The target is the nucleoid-associated protein UU088 from Ureaplasma.

Target sequence: MDFQKLAQELKKMQNTLSKKQKEFEEKVFDFDYKGYVLVKIKGDLNIEAIEIKTEIVDPEDKETLQDILRAAINEAISITCKERDAIMNATIPKGTGLF

Starting antibody Fv, with each chain numbered sequentially: VH: EVQLVESGGGLVQPGGSLRLSCAASGFTNIKYRIHWVRQAPGKGLEWVAYISMHVGFSSYADSVKGRFTISADTSKNTAYLQMNSLRAEDTAVYYCARKNKDGHHALAYWGQGTLVTVSS VL: DIQMTQSPSSLSASVGDRVTITCRASQSSTKVVAWYQQKPGKAPKLLIYSNNILQSGVPSRFSGSRSGTDFTLTISSLQPEDFATYYCQQYSNGQITFGQGTKVEIK

Predicted structure:
């Protein structure tokens, strides 16, 4: 393989990945956790909003509210990260020998 | 007079299924959680799952996720533990338990337990 | 997950002895524990919650304390009815974890 051509292809891929990452970071995702909580999260993992269903707000059972919120936020982050990784993986050419 | 009563224990073969019940009575507060805690013969206590009776939200120990399902019938004040794909290590006395009112995670009320034996 | 390591696993003591049981949390995020007593063939009984608050009906010879990640149950003067197994319990991340237990036996 020509080393100059390989270097050009790696540079091109790096530029494409950087562009796609910046585009992803500006996206906003709505995540509805089991009808209890809506989380609005950006691709950079900033949380823009949390909306909580009134029926889970109970002063005598704050532990259930805490468990739901922790689960909702962690799942929103996990799904957002998986979506980012899927976009980055789809940008990398298969069969190049780089992996 | 507050009371928790477990039922539904028995002998089952590996890979089988069993449903446990936890009937609660004498409680004035209907907004509460029911926990299942098990104890294998000669072993310590192991938390299994909880359900919020009024919300329906549940949480499980890693050892039972995907095999056990906790549910509630609020009209009967009863929680259920559906146990599928049972294994020998699931052999235990199963207790249901409830926390005290003060919002702490301490389990103040316990049933007397129901024995589940998973054996060929 | 947070682990609770109890020590000792067992102990022998006489009526009237002062008994101390320790639970160590694997993480400093653990702030609050509960203590249980269990006799053979019986369900566990809550003794202490929130580190040092006695459950209703529990004798004042039982007490609890915290120092960092170490949580302690003390029986100031052991009685015949106190020979049992004792468990600590914590809660974190939607999960309850028990210590492995401490058996208190007659010397």
């Amino acid at each position: 393989m020509d080393f100059q051509k390989l270097a050009q292809e790696l540079k091109k891929m790096q530029n494409t990945l950087s562009k796609k990452q910046k585009e992803f970071e500006e996206k906003v995702f709505d995540f509805d956790y089991k009808g209890y909580v809506l989380v609005k999260i950006k691709g950079d993992l900033n949380i823009e909003a949390i909306e909580i269903k009134t029926e889970i707000v109970d002063p005598e059972d704050k532990e259930t509210l805490q468990d739901i919120l922790r689960a909702a936020i962690n799942e929103a982050i996990s799904i957002t990260c998986k979506e980012r990784d899927a976009i980055m993986n789809a940008t990398i050419p298969k069969g190049t020998g780089l992996f | 007079e507050v009371q928790l009563v477990e039922s539904g224990g028995g002998l089952v073969q590996p890979g089988g299924s069993l449903r446990l019940s936890c009937a609660a009575s004498g409680f004035t507060n209907i907004k509460y959680r029911i926990h299942w805690v098990r104890q294998a013969p000669g072993k310590g206590l192991e938390w299994v799952a909880y359900i919020s009776m009024h919300v329906g939200f549940s949480s499980y120990a890693d050892s039972v996720k995907g095999r056990f399902t906790i549910s509630a019938d609020t009209s009967k004040n009863t929680a259920y533990l559906q146990m599928n794909s049972l294994r020998a290590e699931d052999t235990a006395v199963y207790y249901c338990a409830r926390k005290n009112k003060d919002g702490h995670h301490a389990l103040a009320y316990w049933g007397q337990g129901t024995l589940v034996t998973v054996s060929s | 997950d947070i682990q609770m390591t109890q020590s000792p696993s067992s102990l022998s003591a006489s009526v009237g002895d002062r008994v101390t049981i320790t639970c160590r949390a694997s993480q400093s995020s653990t702030k609050v524990v509960a203590w249980y007593q269990q006799k053979p063939g019986k369900a566990p009984k809550l003794l202490i919650y929130s580190n040092n608050i006695l459950q209703s009906g529990v004798p004042s010879r039982f007490s609890g304390s915290r120092s960092g990640t170490d949580f302690t149950l003390t029986i100031s003067s052991l009685q015949p009815e106190d020979f049992a197994t004792y468990y600590c319990q914590q809660y974190s991340n939607g999960q309850i974890t028990f210590g492995q237990g401490t058996k208190v036996e007659i010397k």

All structures and effects on binding described here are inferred by computation, not observed in experiments.

## Variant 1: heavy-chain Y32N

Heavy-chain Y32N replaces a CDR-H1 tyrosine that has no stable contact with the target. The variant ranks better than the starting design and becomes the current lead. N32 only grazes target E60 and D61, but heavy-chain N29 and R33 gain hydrogen bonds to the backbone of target E60 and E63, respectively. The smaller side chain may let the loop settle closer.

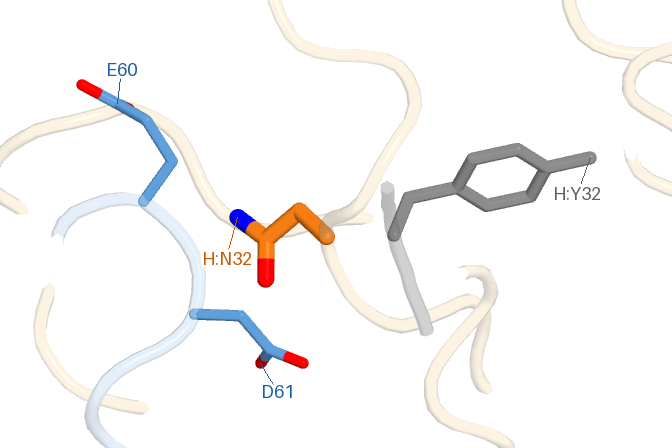
Heavy-chain Y32N near target E60 and D61, with the old side chain gray, the new one orange and target residues blue. Here and below, any dashes link polar atoms that lie close in one sampled model; a bond that most other predictions lack is treated as absent in the text.

## Variant 2: heavy-chain H105R

In CDR-H3, heavy-chain H105R changes a histidine that rests against target E63. The substitution is predicted to be neutral and is not kept. Arginine retains that packing, hydrogen-bonds to target Q66 and forms a salt bridge with D67. Losses elsewhere may offset this, since heavy-chain K31 lets go of target D58 and heavy-chain N29 loses its bond to the target E60 backbone.

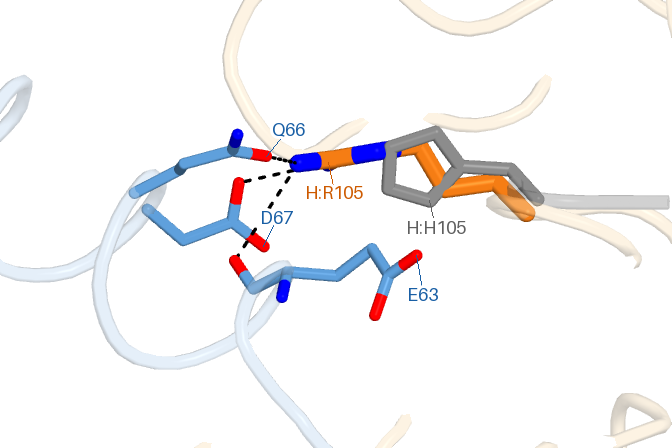
Heavy-chain H105R beside target E63, Q66 and D67.

## Variant 3: light-chain G94F

Light-chain G94F puts a ring on a CDR-L3 glycine that brushes target D67 and R70. The change is expected to hurt, so glycine stays. F94 lies against target D67 and A71, but hydrogen bonds disappear between heavy-chain N29 and target E60, and between heavy-chain R33 and target E63 and T64. The added bulk may shift how the heavy chain sits.

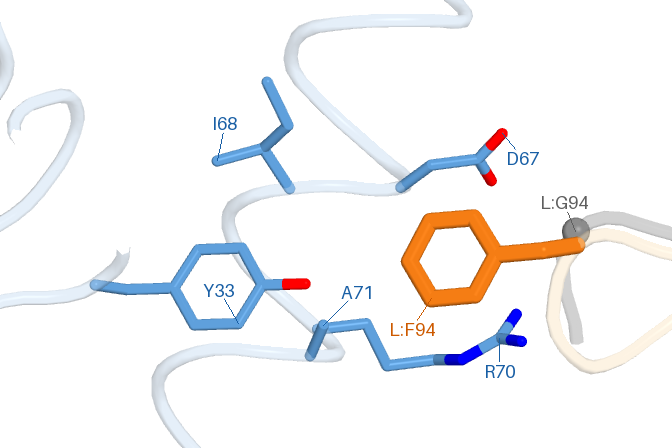
Light-chain G94F with target D67, R70 and A71.

## Variant 4: heavy-chain F57W

Heavy-chain F57W enlarges a CDR-H2 ring nestled among target Y33, T64 and I68. This variant ranks worse and is dropped. Tryptophan touches the same residues, so the contacts do not explain the loss.

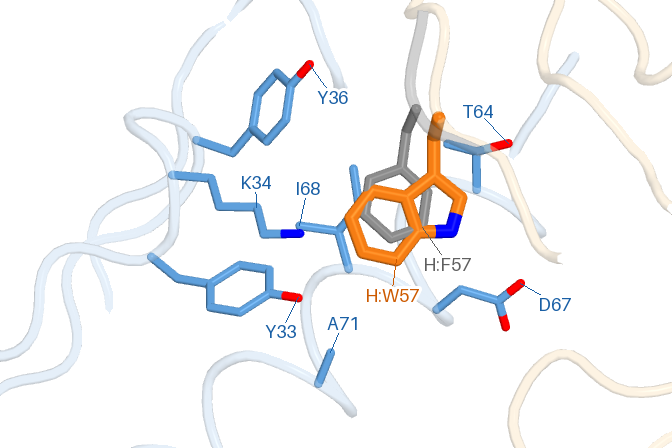
Heavy-chain F57W among target Y33, Y36, T64 and I68.

## Variant 5: heavy-chain V55S/F57W/K99N

Heavy-chain V55S/F57W/K99N repeats the tryptophan while replacing V55, which contacts target Y36, I56 and T64, and K99, which forms a salt bridge with target E63. The result is a large predicted loss, and the current lead stands. The variant cannot be placed reliably on the target. Losing nonpolar packing and a charge pair could compound the cost of tryptophan, but their shares cannot be separated.

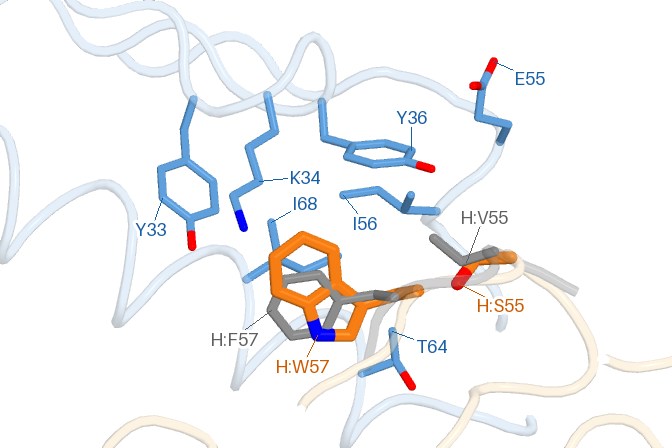
Heavy-chain V55S/F57W near target Y33, Y36, I56, T64 and I68.

## Variant 6: heavy-chain R33Q, light-chain N52S

Heavy-chain R33Q removes an arginine that hydrogen-bonds to target T64 and the E63 backbone and pairs with D67. Light-chain N52S alters a CDR-L2 residue with no lasting target contact. Together they rank about level with the current lead and are not adopted. Q33 keeps only the bond to T64, while heavy-chain K99 gains a salt bridge to target D61 and heavy-chain F57 reaches target D67. Such rearrangements may compensate for the missing arginine.

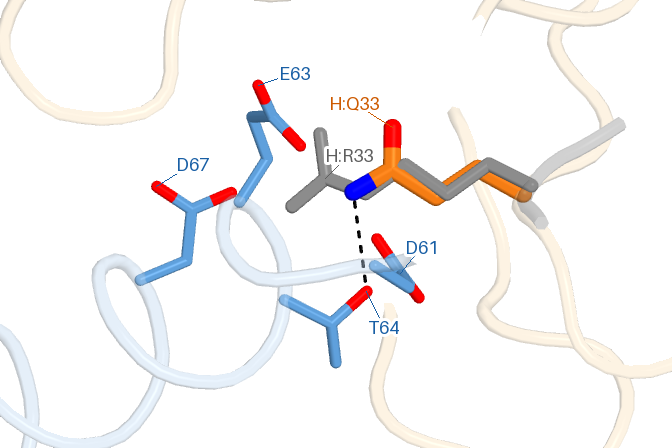
Heavy-chain R33Q facing target D61, E63, T64 and D67.

## Variant 7: heavy-chain F57V/K99N

Heavy-chain F57V/K99N takes away the ring that meets target Y33, T64 and I68, along with the charge that pairs with target E63. The combination is predicted to weaken binding and is set aside. No dependable bound arrangement emerges. Valine may be too short to span the ring's site, though either substitution could be responsible.

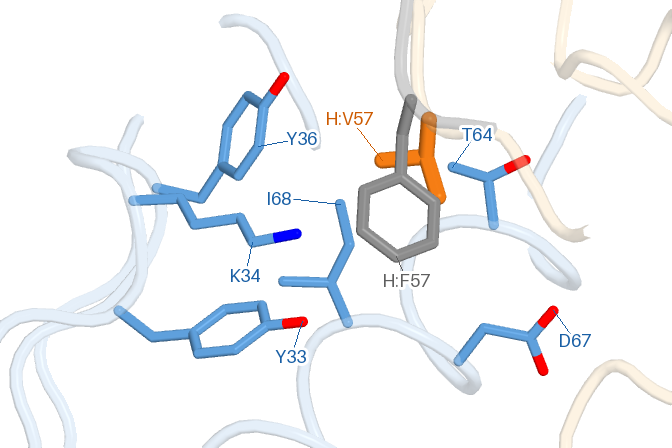
Heavy-chain F57V, laid onto the earlier design's pose, with target Y33, T64 and I68.

## Variant 8: heavy-chain F57L

Heavy-chain F57L alone offers target Y33, T64 and I68 an aliphatic side chain in place of the ring. It is predicted to be deleterious, and phenylalanine remains. The pose is too uncertain to assign contacts. With both leucine and tryptophan ranking worse, the site appears to select for shape and size as well as hydrophobicity.

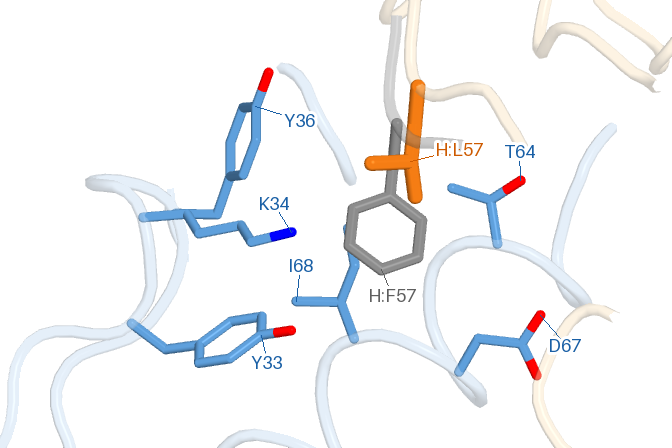
Heavy-chain F57L near target Y33, Y36, T64 and I68.

## Variant 9: heavy-chain N29D/R33G/S52N

Heavy-chain N29D/R33G/S52N alters a polar network: N29 bonds to target E60, R33 engages target E63, T64 and D67, and S52 contacts target D61 and T64. The variant ranks worse and is discarded. Its placement is unresolved, but adding a carboxylate and deleting an arginine plausibly suits this acidic surface poorly. No single substitution can be blamed.

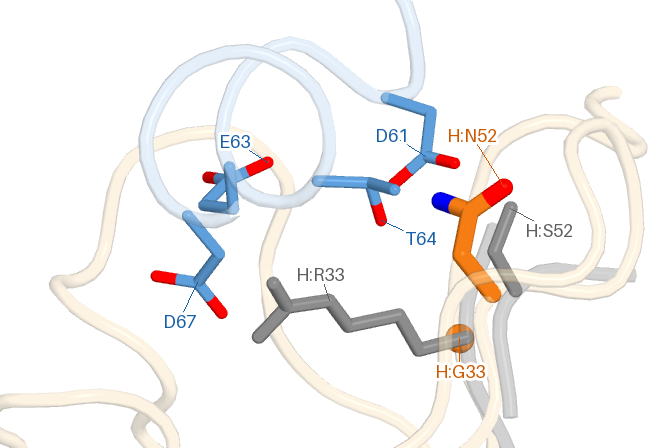
Heavy-chain R33G/S52N, laid onto the earlier design's pose, with target D61, E63, T64 and D67.

## Variant 10: heavy-chain R33Q/H54R

Heavy-chain R33Q/H54R again removes the arginine paired with target D67, and also replaces a CDR-H2 histidine that hydrogen-bonds to target D61 and the E55 backbone. The pair is predicted to strengthen binding, and both substitutions enter the current lead.

Q33 bonds to target T64, while R54 forms a salt bridge with target D58, which heavy-chain K31 releases. Heavy-chain N32 now bonds to the target E60 backbone and presses against D61. Arginine's reach and dependable charge suit an acidic loop, and R33Q brings no gain in variant 6, so H54R is a plausible contributor. It is not tested alone, however, and the benefit belongs to the pair.

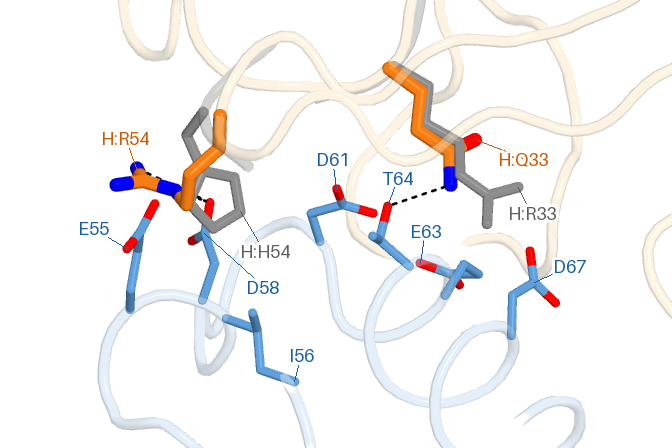
Heavy-chain R33Q/H54R with target E55, D58, D61, T64 and D67.

## Variant 11: heavy-chain K31G/H104G

Heavy-chain K31G/H104G strips the side chains from K31, now without a persistent partner, and H104, which skims target E63. The predicted effect is neutral, leaving the current lead unchanged. G31 makes only glancing contact with target D61, as G104 does with target E63, and the hydrogen bonding around target E60 shifts. Neither original side chain seems to contribute much here.

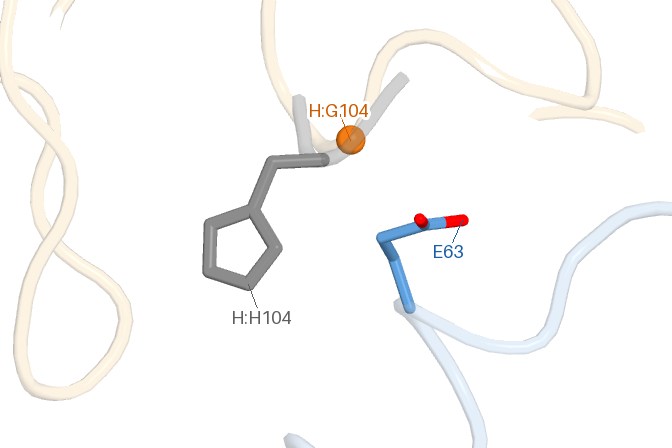
Heavy-chain H104G beside target E63.

## Variant 12: heavy-chain H104G

Heavy-chain H104G by itself removes the imidazole at the edge of target E63. The ranking is essentially unchanged, and the variant is not retained. Glycine hydrogen-bonds to E63 through its backbone without evident benefit, again suggesting that the histidine is dispensable.

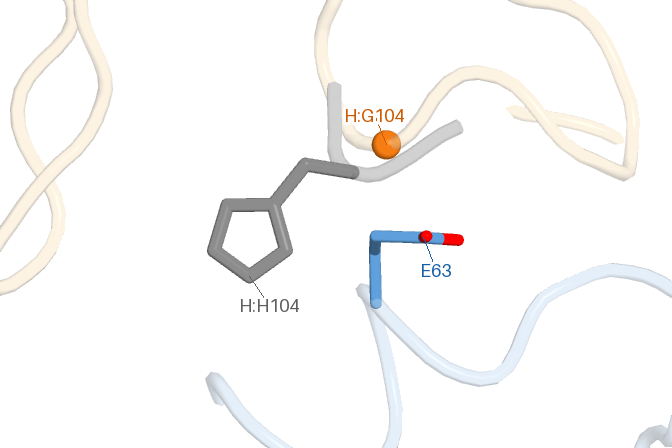
Target E63 and the heavy-chain H104G substitution.

## Variant 13: heavy-chain K99N

Heavy-chain K99N replaces a CDR-H3 lysine that now forms salt bridges with target D61 and E63 and bonds to the E60 backbone. The substitution is predicted to be neutral, and lysine stays. N99 hydrogen-bonds to target E63, while heavy-chain Q33 and S52 gain bonds to target D67 and D61, respectively. Salt bridges carry a desolvation cost, so rearranged hydrogen bonds may serve about as well.

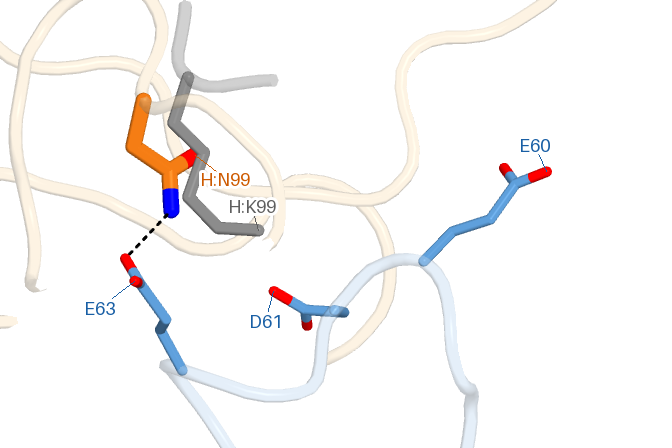
Heavy-chain K99N near target E60, D61 and E63.

## Variant 14: heavy-chain G103T/H104G/H105R

Heavy-chain G103T/H104G/H105R rewrites a stretch of CDR-H3. G103 and H104 lightly touch target E63, while H105 leans on it and hydrogen-bonds to target D67. The outcome is a predicted gain, and this variant becomes the current lead.

R105 lies along target E63, bonds to its backbone and to Q66, and forms a salt bridge with D67. T103 has no consistent contact, and G104 remains peripheral. H104G is neutral alone, as is H105R in an earlier background, so the gain may depend on the combination or its new surroundings. Moving the flexible glycine along the loop could help position the arginine.

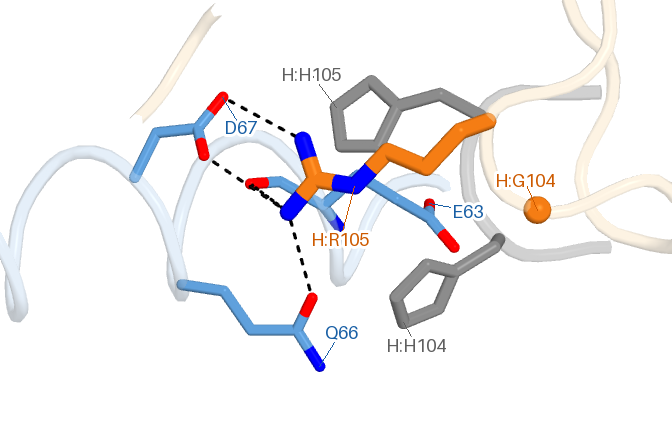
Heavy-chain H104G/H105R against target E63, Q66 and D67.

## Variant 15: heavy-chain N29A/F57M/K101H

Heavy-chain N29A/F57M/K101H changes N29 and K101, both partners of target E60, and the ring that now contacts target Y33, Y36, T64, D67 and I68. The variant ranks worse and is not carried forward. H101 still meets E60, but A29 loses its hydrogen bond, and M57 reaches only target D67 and I68. Lost aromatic packing is a likely cause, although the other substitutions may contribute.

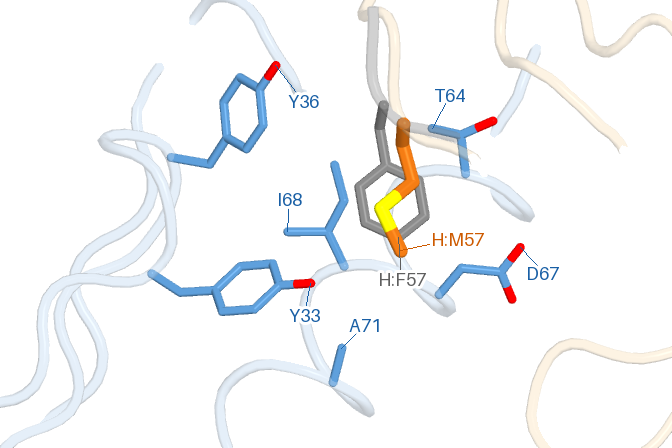
Heavy-chain F57M among target Y33, Y36, T64, D67 and I68.

## Variant 16: heavy-chain F57V/R105L, light-chain Y91S

Heavy-chain F57V/R105L and light-chain Y91S alter residues that converge on target D67: F57 through packing, R105 through a salt bridge and Y91 through both packing and a hydrogen bond. The set is predicted to be strongly deleterious, so the current lead holds. V57 touches only target I68, L105 keeps only its packing with target E63, and S91 has no steady partner. The combined loss of shape fit and polar bonds along this helix probably explains the size of the drop.

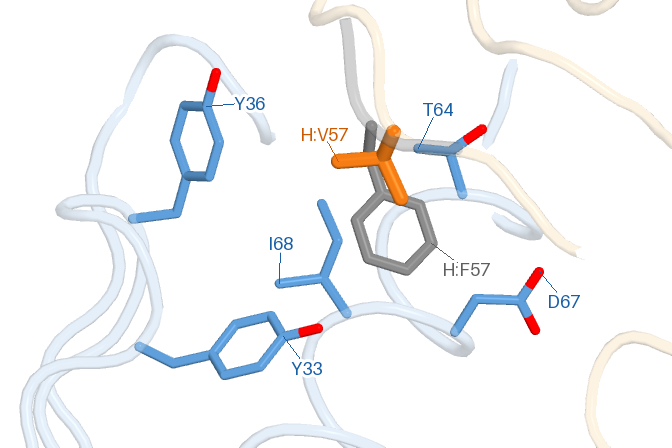
Heavy-chain F57V with target Y33, Y36, T64, D67 and I68.

## Variant 17: heavy-chain V55I

Heavy-chain V55I lengthens a side chain that sits against target Y36, E55 and I56. It is expected neither to help nor to hurt, and valine is retained. I55 preserves the backbone hydrogen bond to Y36 and the packing with Y36 and I56, while nearby heavy-chain F57 loses its own backbone bond to target Y36. The extra carbon appears to fit without adding useful contact.

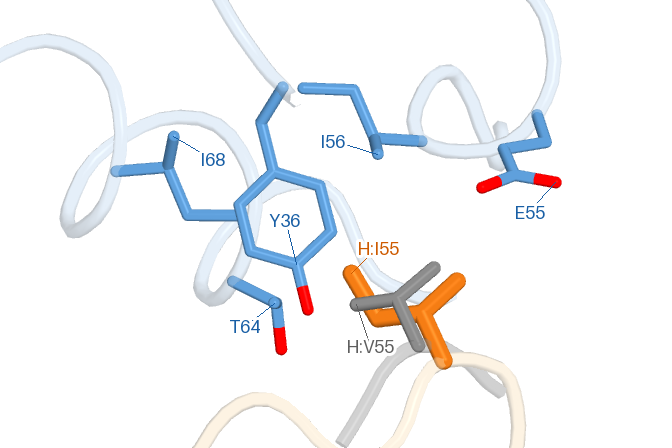
Heavy-chain V55I beside target Y36, E55 and I56.

## The resulting design

The best design overall is variant 14, which carries heavy-chain Y32N/R33Q/H54R/G103T/H104G/H105R and an unchanged light chain. It ranks far better than the start, and its interface is predicted with moderate confidence.

Final sequence: VH: EVQLVESGGGLVQPGGSLRLSCAASGFTNIKNQIHWVRQAPGKGLEWVAYISMRVGFSSYADSVKGRFTISADTSKNTAYLQMNSLRAEDTAVYYCARKNKDTGRALAYWGQGTLVTVSS VL: DIQMTQSPSSLSASVGDRVTITCRASQSSTKVVAWYQQKPGKAPKLLIYSNNILQSGVPSRFSGSRSGTDFTLTISSLQPEDFATYYCQQYSNGQITFGQGTKVEIK

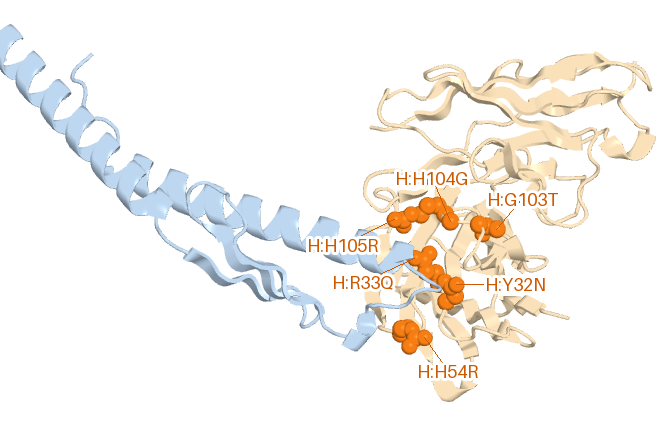
The final complex, with the target pale blue, the binder pale orange and side chains that differ from the start as orange spheres.

The predictions favor a binder with a closely fitted nonpolar patch in CDR-H2. Heavy-chain F57 lies between target Y33 and Y36 and the helix bearing T64, D67 and I68, and every variant that replaces it ranks worse, although only tryptophan and leucine are tested alone. Beside it, heavy-chain position 55 accepts either valine or isoleucine against target Y36 and I56.

Around that patch, the predictions favor hydrogen-bond donors and well-placed cations. In the target's acidic loop, D58 pairs with heavy-chain R54, while E60 and D61 meet the amides of heavy-chain N29, N32 and Q33. On the target helix, D67 is held by heavy-chain Y50 and R105 and light-chain Y91. A salt bridge does not guarantee a predicted gain: both new arginines enter as parts of combinations, and heavy-chain position 99 does about as well with asparagine as with lysine. The changes to avoid, by these predictions, are replacing heavy-chain F57, placing a bulky ring at light-chain position 94, and combining substitutions that make CDR-H1 more acidic or strip away the partners of target D67.